# Reading a Toxin's Surface, One Substitution at a Time

An aspartate marks the point where an exposed strand of this target gives way to a loop, and a binder can meet it through backbone, side chain or both. The target is a PemK/MazF-family toxin of a type II toxin-antitoxin system from Bacillaceae. The binder is a nanobody. Structures and effects alike are computed, not measured: each reported effect rests on how a structure prediction model scores the interface.

Target sequence: MFDLGDIFYIEVAYDDDPTQSKRRPAIVISEDGEDLRILITTTSKERNHPFHRHDYYKIPIHNWRKSGLTEPSWCRGKVLIEVSLSELQDVVSSEDFIGKLTEDDFNYIEEELIKLHDA

Starting nanobody, the first parent sequence: QVQLVESGGGLVQAGGSLKVSCAASGRLSSNWVMAWFRQAPGKEREFVSGISWDGSTGYADSVKGRFTISRDNTKNTVSLQMDSLKPEDTAVYYCAALLLVPSSGGGALLSGYWGQGTQVTVSS

In silico complex, binder last:
Amino acid sequence: MFDLGDIFYIEVAYDDDPTQSKRRPAIVISEDGEDLRILITTTSKERNHPFHRHDYYKIPIHNWRKSGLTEPSWCRGKVLIEVSLSELQDVVSSEDFIGKLTEDDFNYIEEELIKLHDA
Amino acid sequence: QVQLVESGGGLVQAGGSLKVSCAASGRLSSNWVMAWFRQAPGKEREFVSGISWDGSTGYADSVKGRFTISRDNTKNTVSLQMDSLKPEDTAVYYCAALLLVPSSGGGALLSGYWGQGTQVTVSS
């Protein structure tokens, strides 16, 4: 089921590059009401340039190995996706499930997201 | 659950035309975009064309003006009319249903359903 901190694969393209769909881990980071879920996607590409602005939005998943991820991973904090439980059942199957964030990682990522989107 | 089944692929001479069709075996709500992708041997899958519920269409630059996507909501089908075909259009063509959801930067497209593909071969 799609509970807070659950990690699963989705295949996603964003509207700034709709021709470039990628299969990547996504994480349930928040709930908005009873039926809605807020997702954040991840990347395995760490920050390459400390002064480059897009790297500013990447949030490390410190205990990625304990969460079932196979390589060092970062949340892509710039864009949050809103989707319903019923919609998730159409795009995610049980074979796509990866694992769950550690409690420490969830709390850290939540704090960093608040800073990025409330500032 | 929705299943997508493509048909209409085949062999055609350069400059010719071909129509591929996609039948959906379920009902999709208005927030789904029906799309065609293609994949040539040794290349990544690429977007070809899409059509939203309201009839809005989009095309990759490489096919714009030559391909026309259309939708028959009563038959739950999406078609791609391919005119002025070139050898570089040779590929397996896949029908897909993409879920359009809100995101903080606009919209995101989540891949939900894919057909098995139909081969289109354009001979020179």

Residues are numbered sequentially along each chain, so nanobody numbers may differ from standard antibody schemes.

The aspartate is Asp15. In the starting model, the backbone of the nanobody's Gly107 hydrogen-bonds to it. Around that point, CDR3 runs along target strand residues 11 to 13 and reaches Ile81, Glu82 and Val83. At one edge lie the target's acidic helix residues Glu87 and Asp90, near nanobody residues Asn31, Trp32, Leu99 and Tyr113.

## CDR3 along the strand and helix

The first variant combines Gly106Thr, Gly107Arg and Leu109Ala. Gly106 makes only slight contact with Asp15, Gly107 holds Asp15 through its backbone, and Leu109 pairs backbone to backbone with the target's Ala13. Predicted affinity is far lower, and the parent sequence stays. The model finds no reliable pose, so new contacts cannot be read. Charge alone should suit an arginine near Asp15, so added bulk may be the problem, but the three effects are not separated.

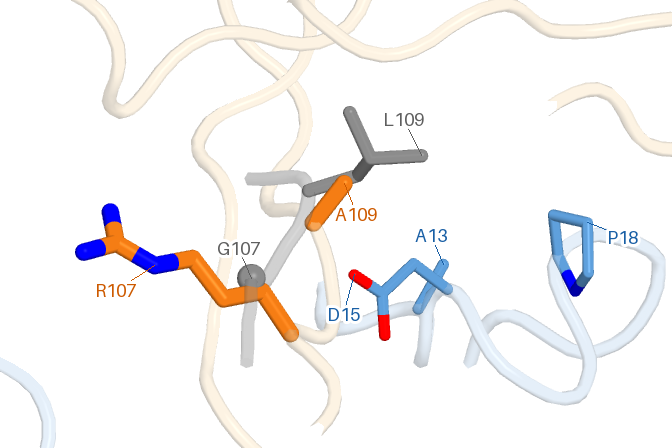
Leu109Ala and Gly107Arg near target residues Ala13, Asp15 and Pro18, with old side chains gray, new ones orange and the target blue. Only one of the repeated predictions is pictured each time, with dashes for its possible hydrogen bonds; the discussion ignores those that don't recur across predictions.

The next variant carries Leu99Glu, Leu109Val and Tyr113Asp. Leu99 rests against the target's Glu87 and Val91, Leu109 pairs with Ala13, and Tyr113 both hydrogen-bonds to and packs against Asp90. The calculation strongly disfavors the set, and the parent is kept. No dependable pose emerges. Repulsion is a plausible cause, since two new acids face an acidic part of the target.

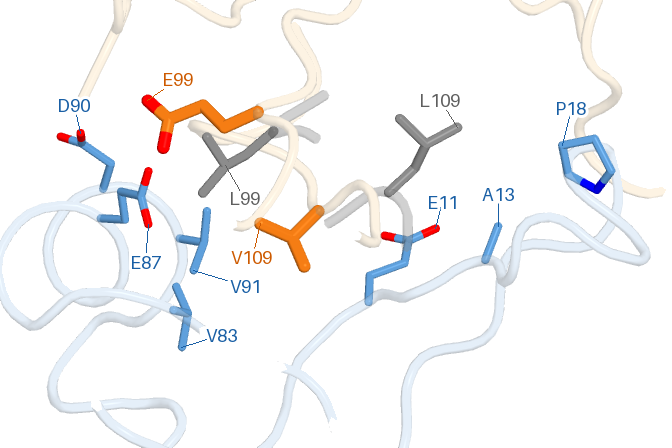
Leu99Glu and Leu109Val laid onto the parent's pose, near target residues Glu87, Asp90, Val91 and Ala13.

Leu99Tyr then tests that leucine alone, at the same contact with Glu87 and Val91. The variant is expected to be a much weaker binder, and Leu99 remains. The model again loses its footing. Tyrosine's larger, more polar side chain may not suit a spot that leucine fills.

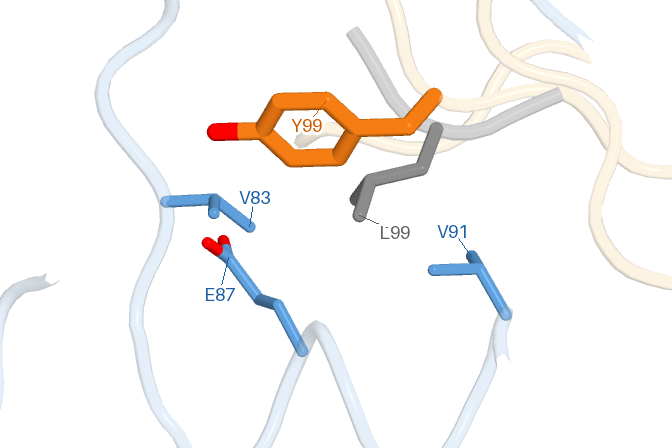
Leu99Tyr laid onto the parent's pose, near target residues Val83, Glu87 and Val91.

## The CDR3 turn beside Val79 and Ile81

Ser103Asn and Gly105Arg come together. Ser103 packs against the target's Ile81, while Gly105 only grazes Asp15 and Val79. The modelled interface deteriorates sharply, and the parent is unchanged. With no trustworthy pose, the contacts cannot explain why; both new side chains are bulkier, which may matter.

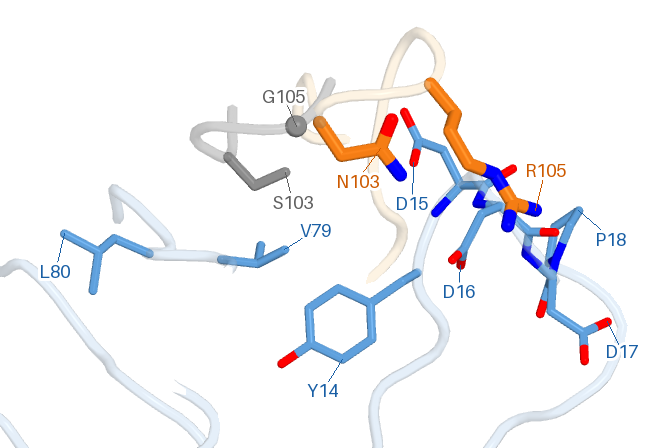
Ser103Asn and Gly105Arg laid onto the parent's pose, near target residues Asp15, Val79 and Leu80.

Another variant pairs Val101Phe with Ser104Gly. Val101 packs against Ile81 and Val83. Ser104 uses its side chain to hydrogen-bond to the backbone of Lys78 and Leu80, and its own backbone also pairs with Leu80. This variant is predicted to bind far more weakly and is not carried forward. The pose is unresolved. Glycine cannot supply serine's side-chain hydrogen bonds, though phenylalanine's share is unknown.

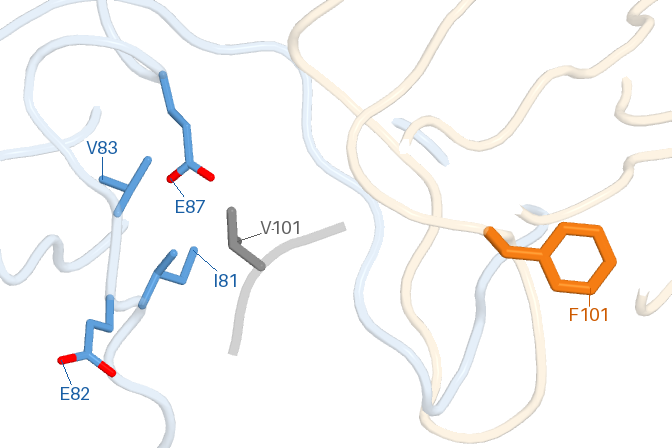
Val101Phe laid onto the parent's pose, near target residues Ile81, Glu82 and Val83.

Trp32His, Ser104Trp and Tyr113Val follow. Trp32 packs against Asp90, Ser104 holds the Lys78 and Leu80 backbone, and Tyr113 hydrogen-bonds to Asp90. Predicted affinity drops greatly, so the parent stands. No clear pose remains. Tryptophan and valine both lack the hydroxyl of the residues they replace, a likely but unisolated weakness.

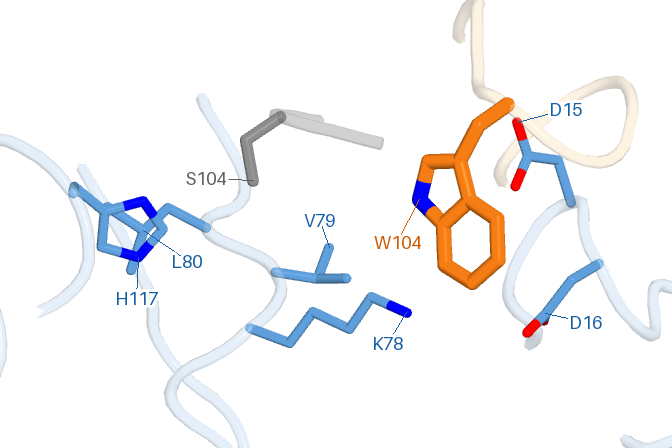
Ser104Trp laid onto the parent's pose, near target residues Lys78, Val79 and Leu80.

Ser104Thr and Gly107Asn revisit two familiar positions: the serine bound to the Lys78 and Leu80 backbone, and the glycine whose backbone holds Asp15. The modelled interface improves, and both substitutions enter the parent sequence. Thr104 keeps its hydrogen bonds to Leu80 and packs against Val79, but its side chain no longer bonds to Lys78. Asn107 keeps the backbone bonds to Asp15 and adds side-chain hydrogen bonding and packing there. Leu109 also gains contact with Pro18. Asparagine's polar side chain plausibly helps at Asp15, though the pair is not separated.

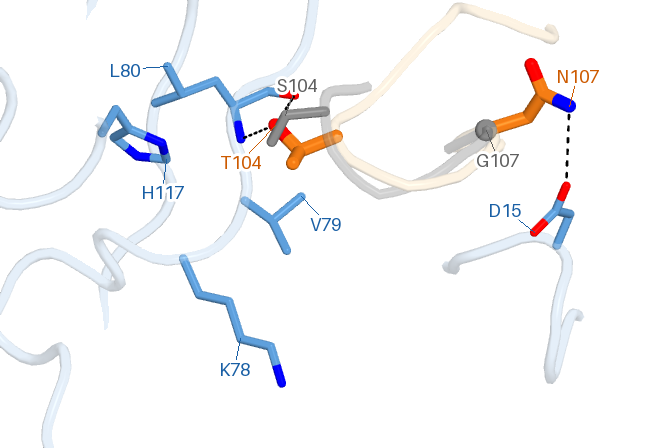
Ser104Thr and Gly107Asn near target residues Asp15, Val79 and Leu80.

## The CDR3 flanks and CDR1

Leu99Asp and Leu110Ser are introduced into the updated parent. Leu99 still lies against Glu87 and Val91; Leu110 packs against Val12 and Val91. The pair is strongly disfavored by the calculation, and both leucines stay. The pose becomes uncertain. Polar side chains are probably poor substitutes for greasy ones beside these valines.

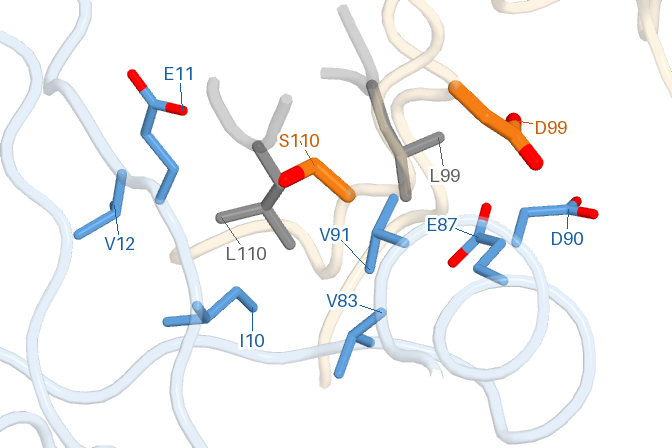
Leu99Asp and Leu110Ser laid onto the parent's pose, near target residues Val12, Glu87 and Val91.

Leu100Arg changes a residue with no steady contact with the target. This variant is predicted to bind more tightly, and Arg100 joins the parent sequence. It forms a salt bridge with Asp15, and this attraction between opposite charges is the likely reason.

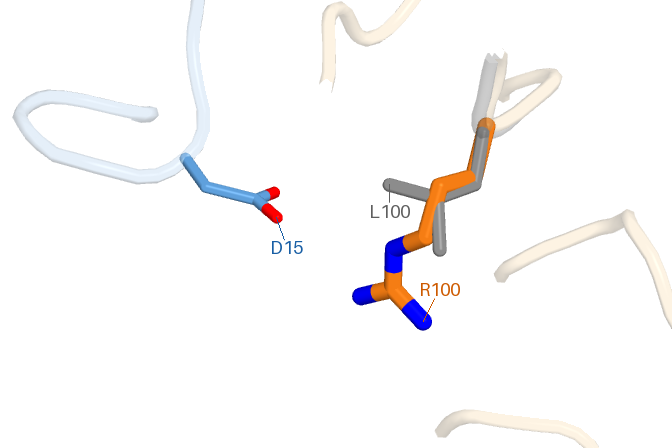
Leu100Arg near target residue Asp15.

Asn31His alters a CDR1 residue that hydrogen-bonds to Glu87. Predicted affinity is essentially unchanged, and the parent keeps Asn31. His31 also hydrogen-bonds to Glu87, so the two side chains may be interchangeable here.

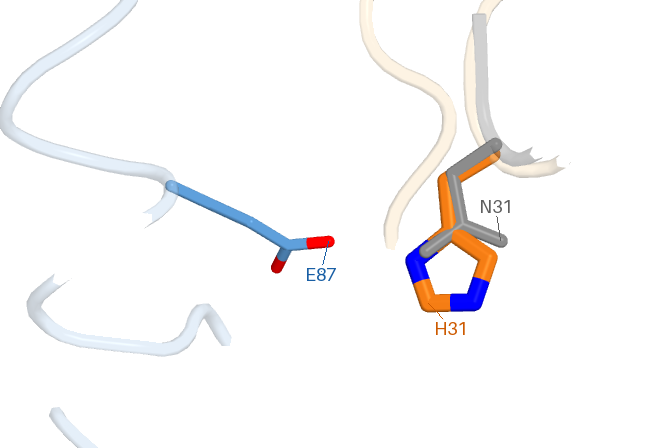
Asn31His near target residue Glu87.

Arg100Tyr and Tyr113Leu affect the salt bridge to Asp15 and the tyrosine contact with Asp90. A far weaker binder is expected, and the parent is retained. The model offers no firm pose. Lost polar interactions could account for this: tyrosine lacks arginine's positive charge, and leucine lacks tyrosine's hydroxyl.

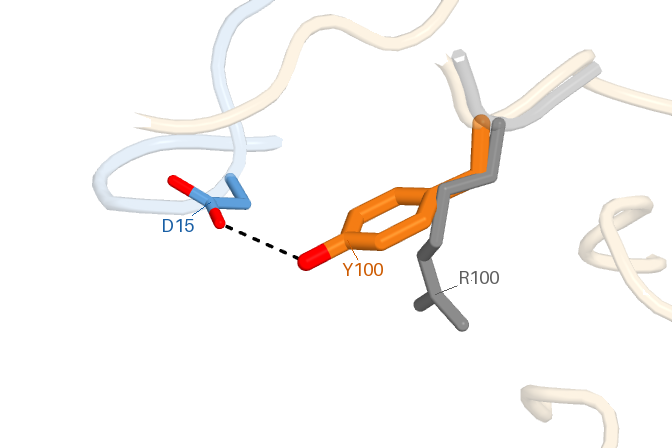
Arg100Tyr near target residue Asp15.

## CDR3 across the central strands

Thr57Ala, Pro102Tyr and Ala108Val form the next set. Thr57, in CDR2, has no steady contact; Pro102 pairs backbone to backbone with Glu82; Ala108 packs against Tyr14 and Ile81. The calculation favors this variant, and all three substitutions become part of the parent. Tyr102 keeps the backbone bond and packs on Glu82, while Val108 extends its packing to Val12. Ala57 still touches nothing steadily. Elsewhere, Phe47 reaches Pro18, Arg100 also packs on Asp15, and Thr104 regains Lys78's backbone, at the cost of its Val79 packing and Asn107's side-chain hydrogen bond. Larger side chains at 102 and 108 may offer more contact, but the gain belongs to the set.

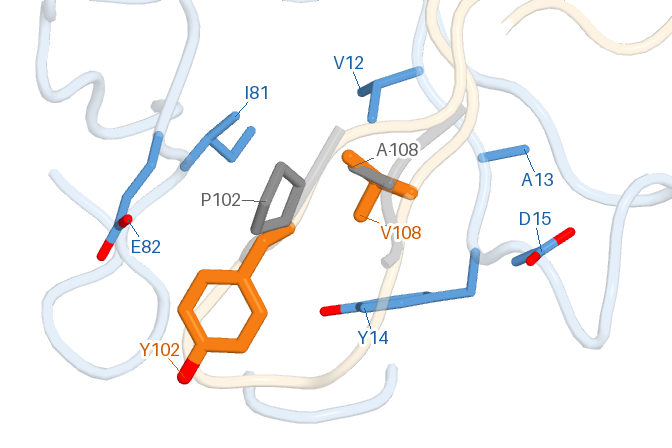
Pro102Tyr and Ala108Val near target residues Val12, Tyr14, Ile81 and Glu82.

Leu99Arg and Tyr102Asn alter the leucine beside Glu87 and Val91 and the new tyrosine on Glu82. The modelled interface deteriorates severely; neither is adopted. No settled pose appears. Opposite charge near Glu87 evidently does not rescue this pair, and asparagine's smaller side chain may give up packing on Glu82.

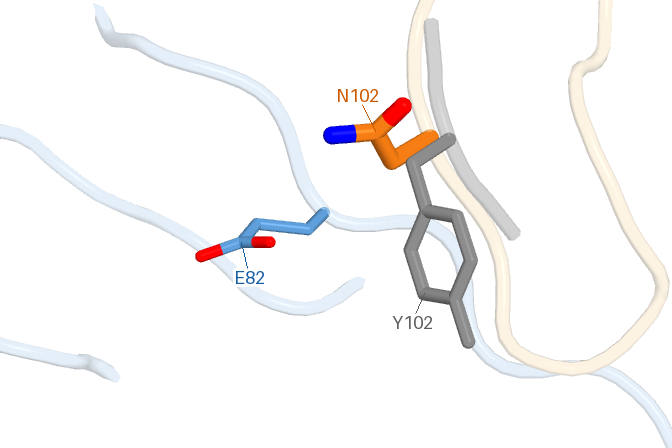
Tyr102Asn near target residue Glu82.

Leu99Pro, Tyr102Leu and Leu109Ile touch those two sites again, plus the leucine that pairs with Ala13 and packs on Asp15. Predicted affinity is much lower, leaving the parent intact. The binding pose is lost, and the contacts cannot show which substitution matters most.

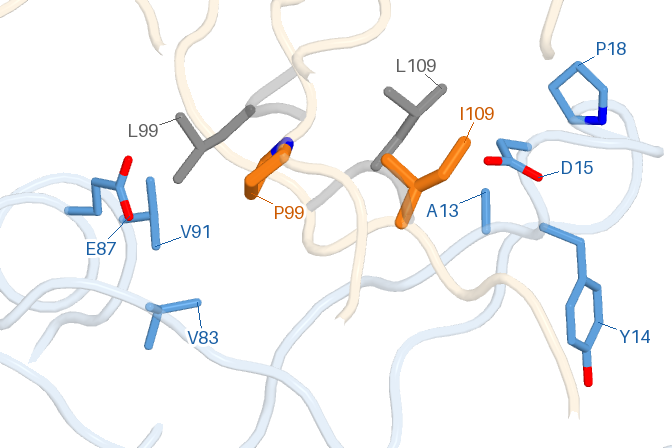
Leu99Pro and Leu109Ile near target residues Ala13, Asp15, Glu87 and Val91.

Leu109Phe isolates that last position. The variant is predicted to bind far more weakly, so Leu109 stays. Here contacts can be read: Phe109 keeps the Ala13 backbone pairing and packs on Pro18, and Thr104 gains packing on Leu80. However, Arg100 loses its salt bridge and packing at Asp15, and Phe47 loses Pro18. The larger aromatic ring may disturb its neighbors.

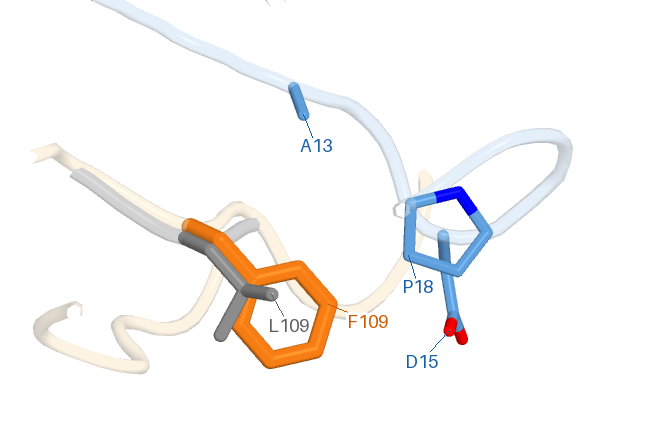
Leu109Phe near target residues Ala13, Asp15 and Pro18.

## What this target wants from a binder

The last parent sequence is the overall best, with a far higher predicted affinity than the starting nanobody, although its modelled interface is only moderately confident.

Final sequence: QVQLVESGGGLVQAGGSLKVSCAASGRLSSNWVMAWFRQAPGKEREFVSGISWDGSAGYADSVKGRFTISRDNTKNTVSLQMDSLKPEDTAVYYCAALLRVYSTGGNVLLSGYWGQGTQVTVSS

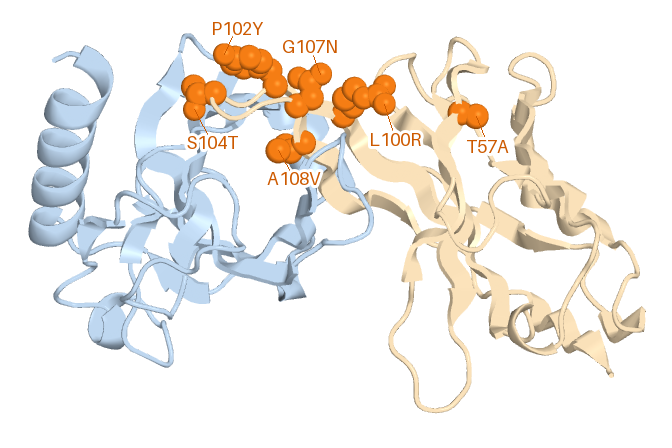
The whole final complex, with the target pale blue, the nanobody pale orange and the side chains that differ from the start shown as orange spheres.

At Asp15, the predictions favor a positive charge from position 100; Leu100Arg shows this alone. Position 107 appears to suit a small polar residue such as asparagine, although it was tested only with Thr104, and arginine there failed in company.

Beside Glu87 and Val91, position 99 should stay leucine. Tyrosine fails alone, and acidic, arginine and proline replacements fail in combinations. Position 109 also favors leucine: phenylalanine fails alone, while alanine, valine and isoleucine appear only in unsuccessful sets. Leu110 probably needs to stay greasy beside Val12 and Val91.

At the Lys78 and Leu80 backbone, a small hydroxyl side chain at position 104 looks preferable to glycine or tryptophan. Tyr102 and Val108 are favored as part of a set, across Glu82 and the Val12, Tyr14 and Ile81 surface. Near the acidic helix, Tyr113 seems worth keeping for Asp90, while position 31 accepts asparagine or histidine.

The predictions advise against new acids facing Glu87 and Asp90, and against bulk added to the tight CDR3 turn without checking its neighbors. Where substitutions were only tested together, these remain leads to separate, not settled rules.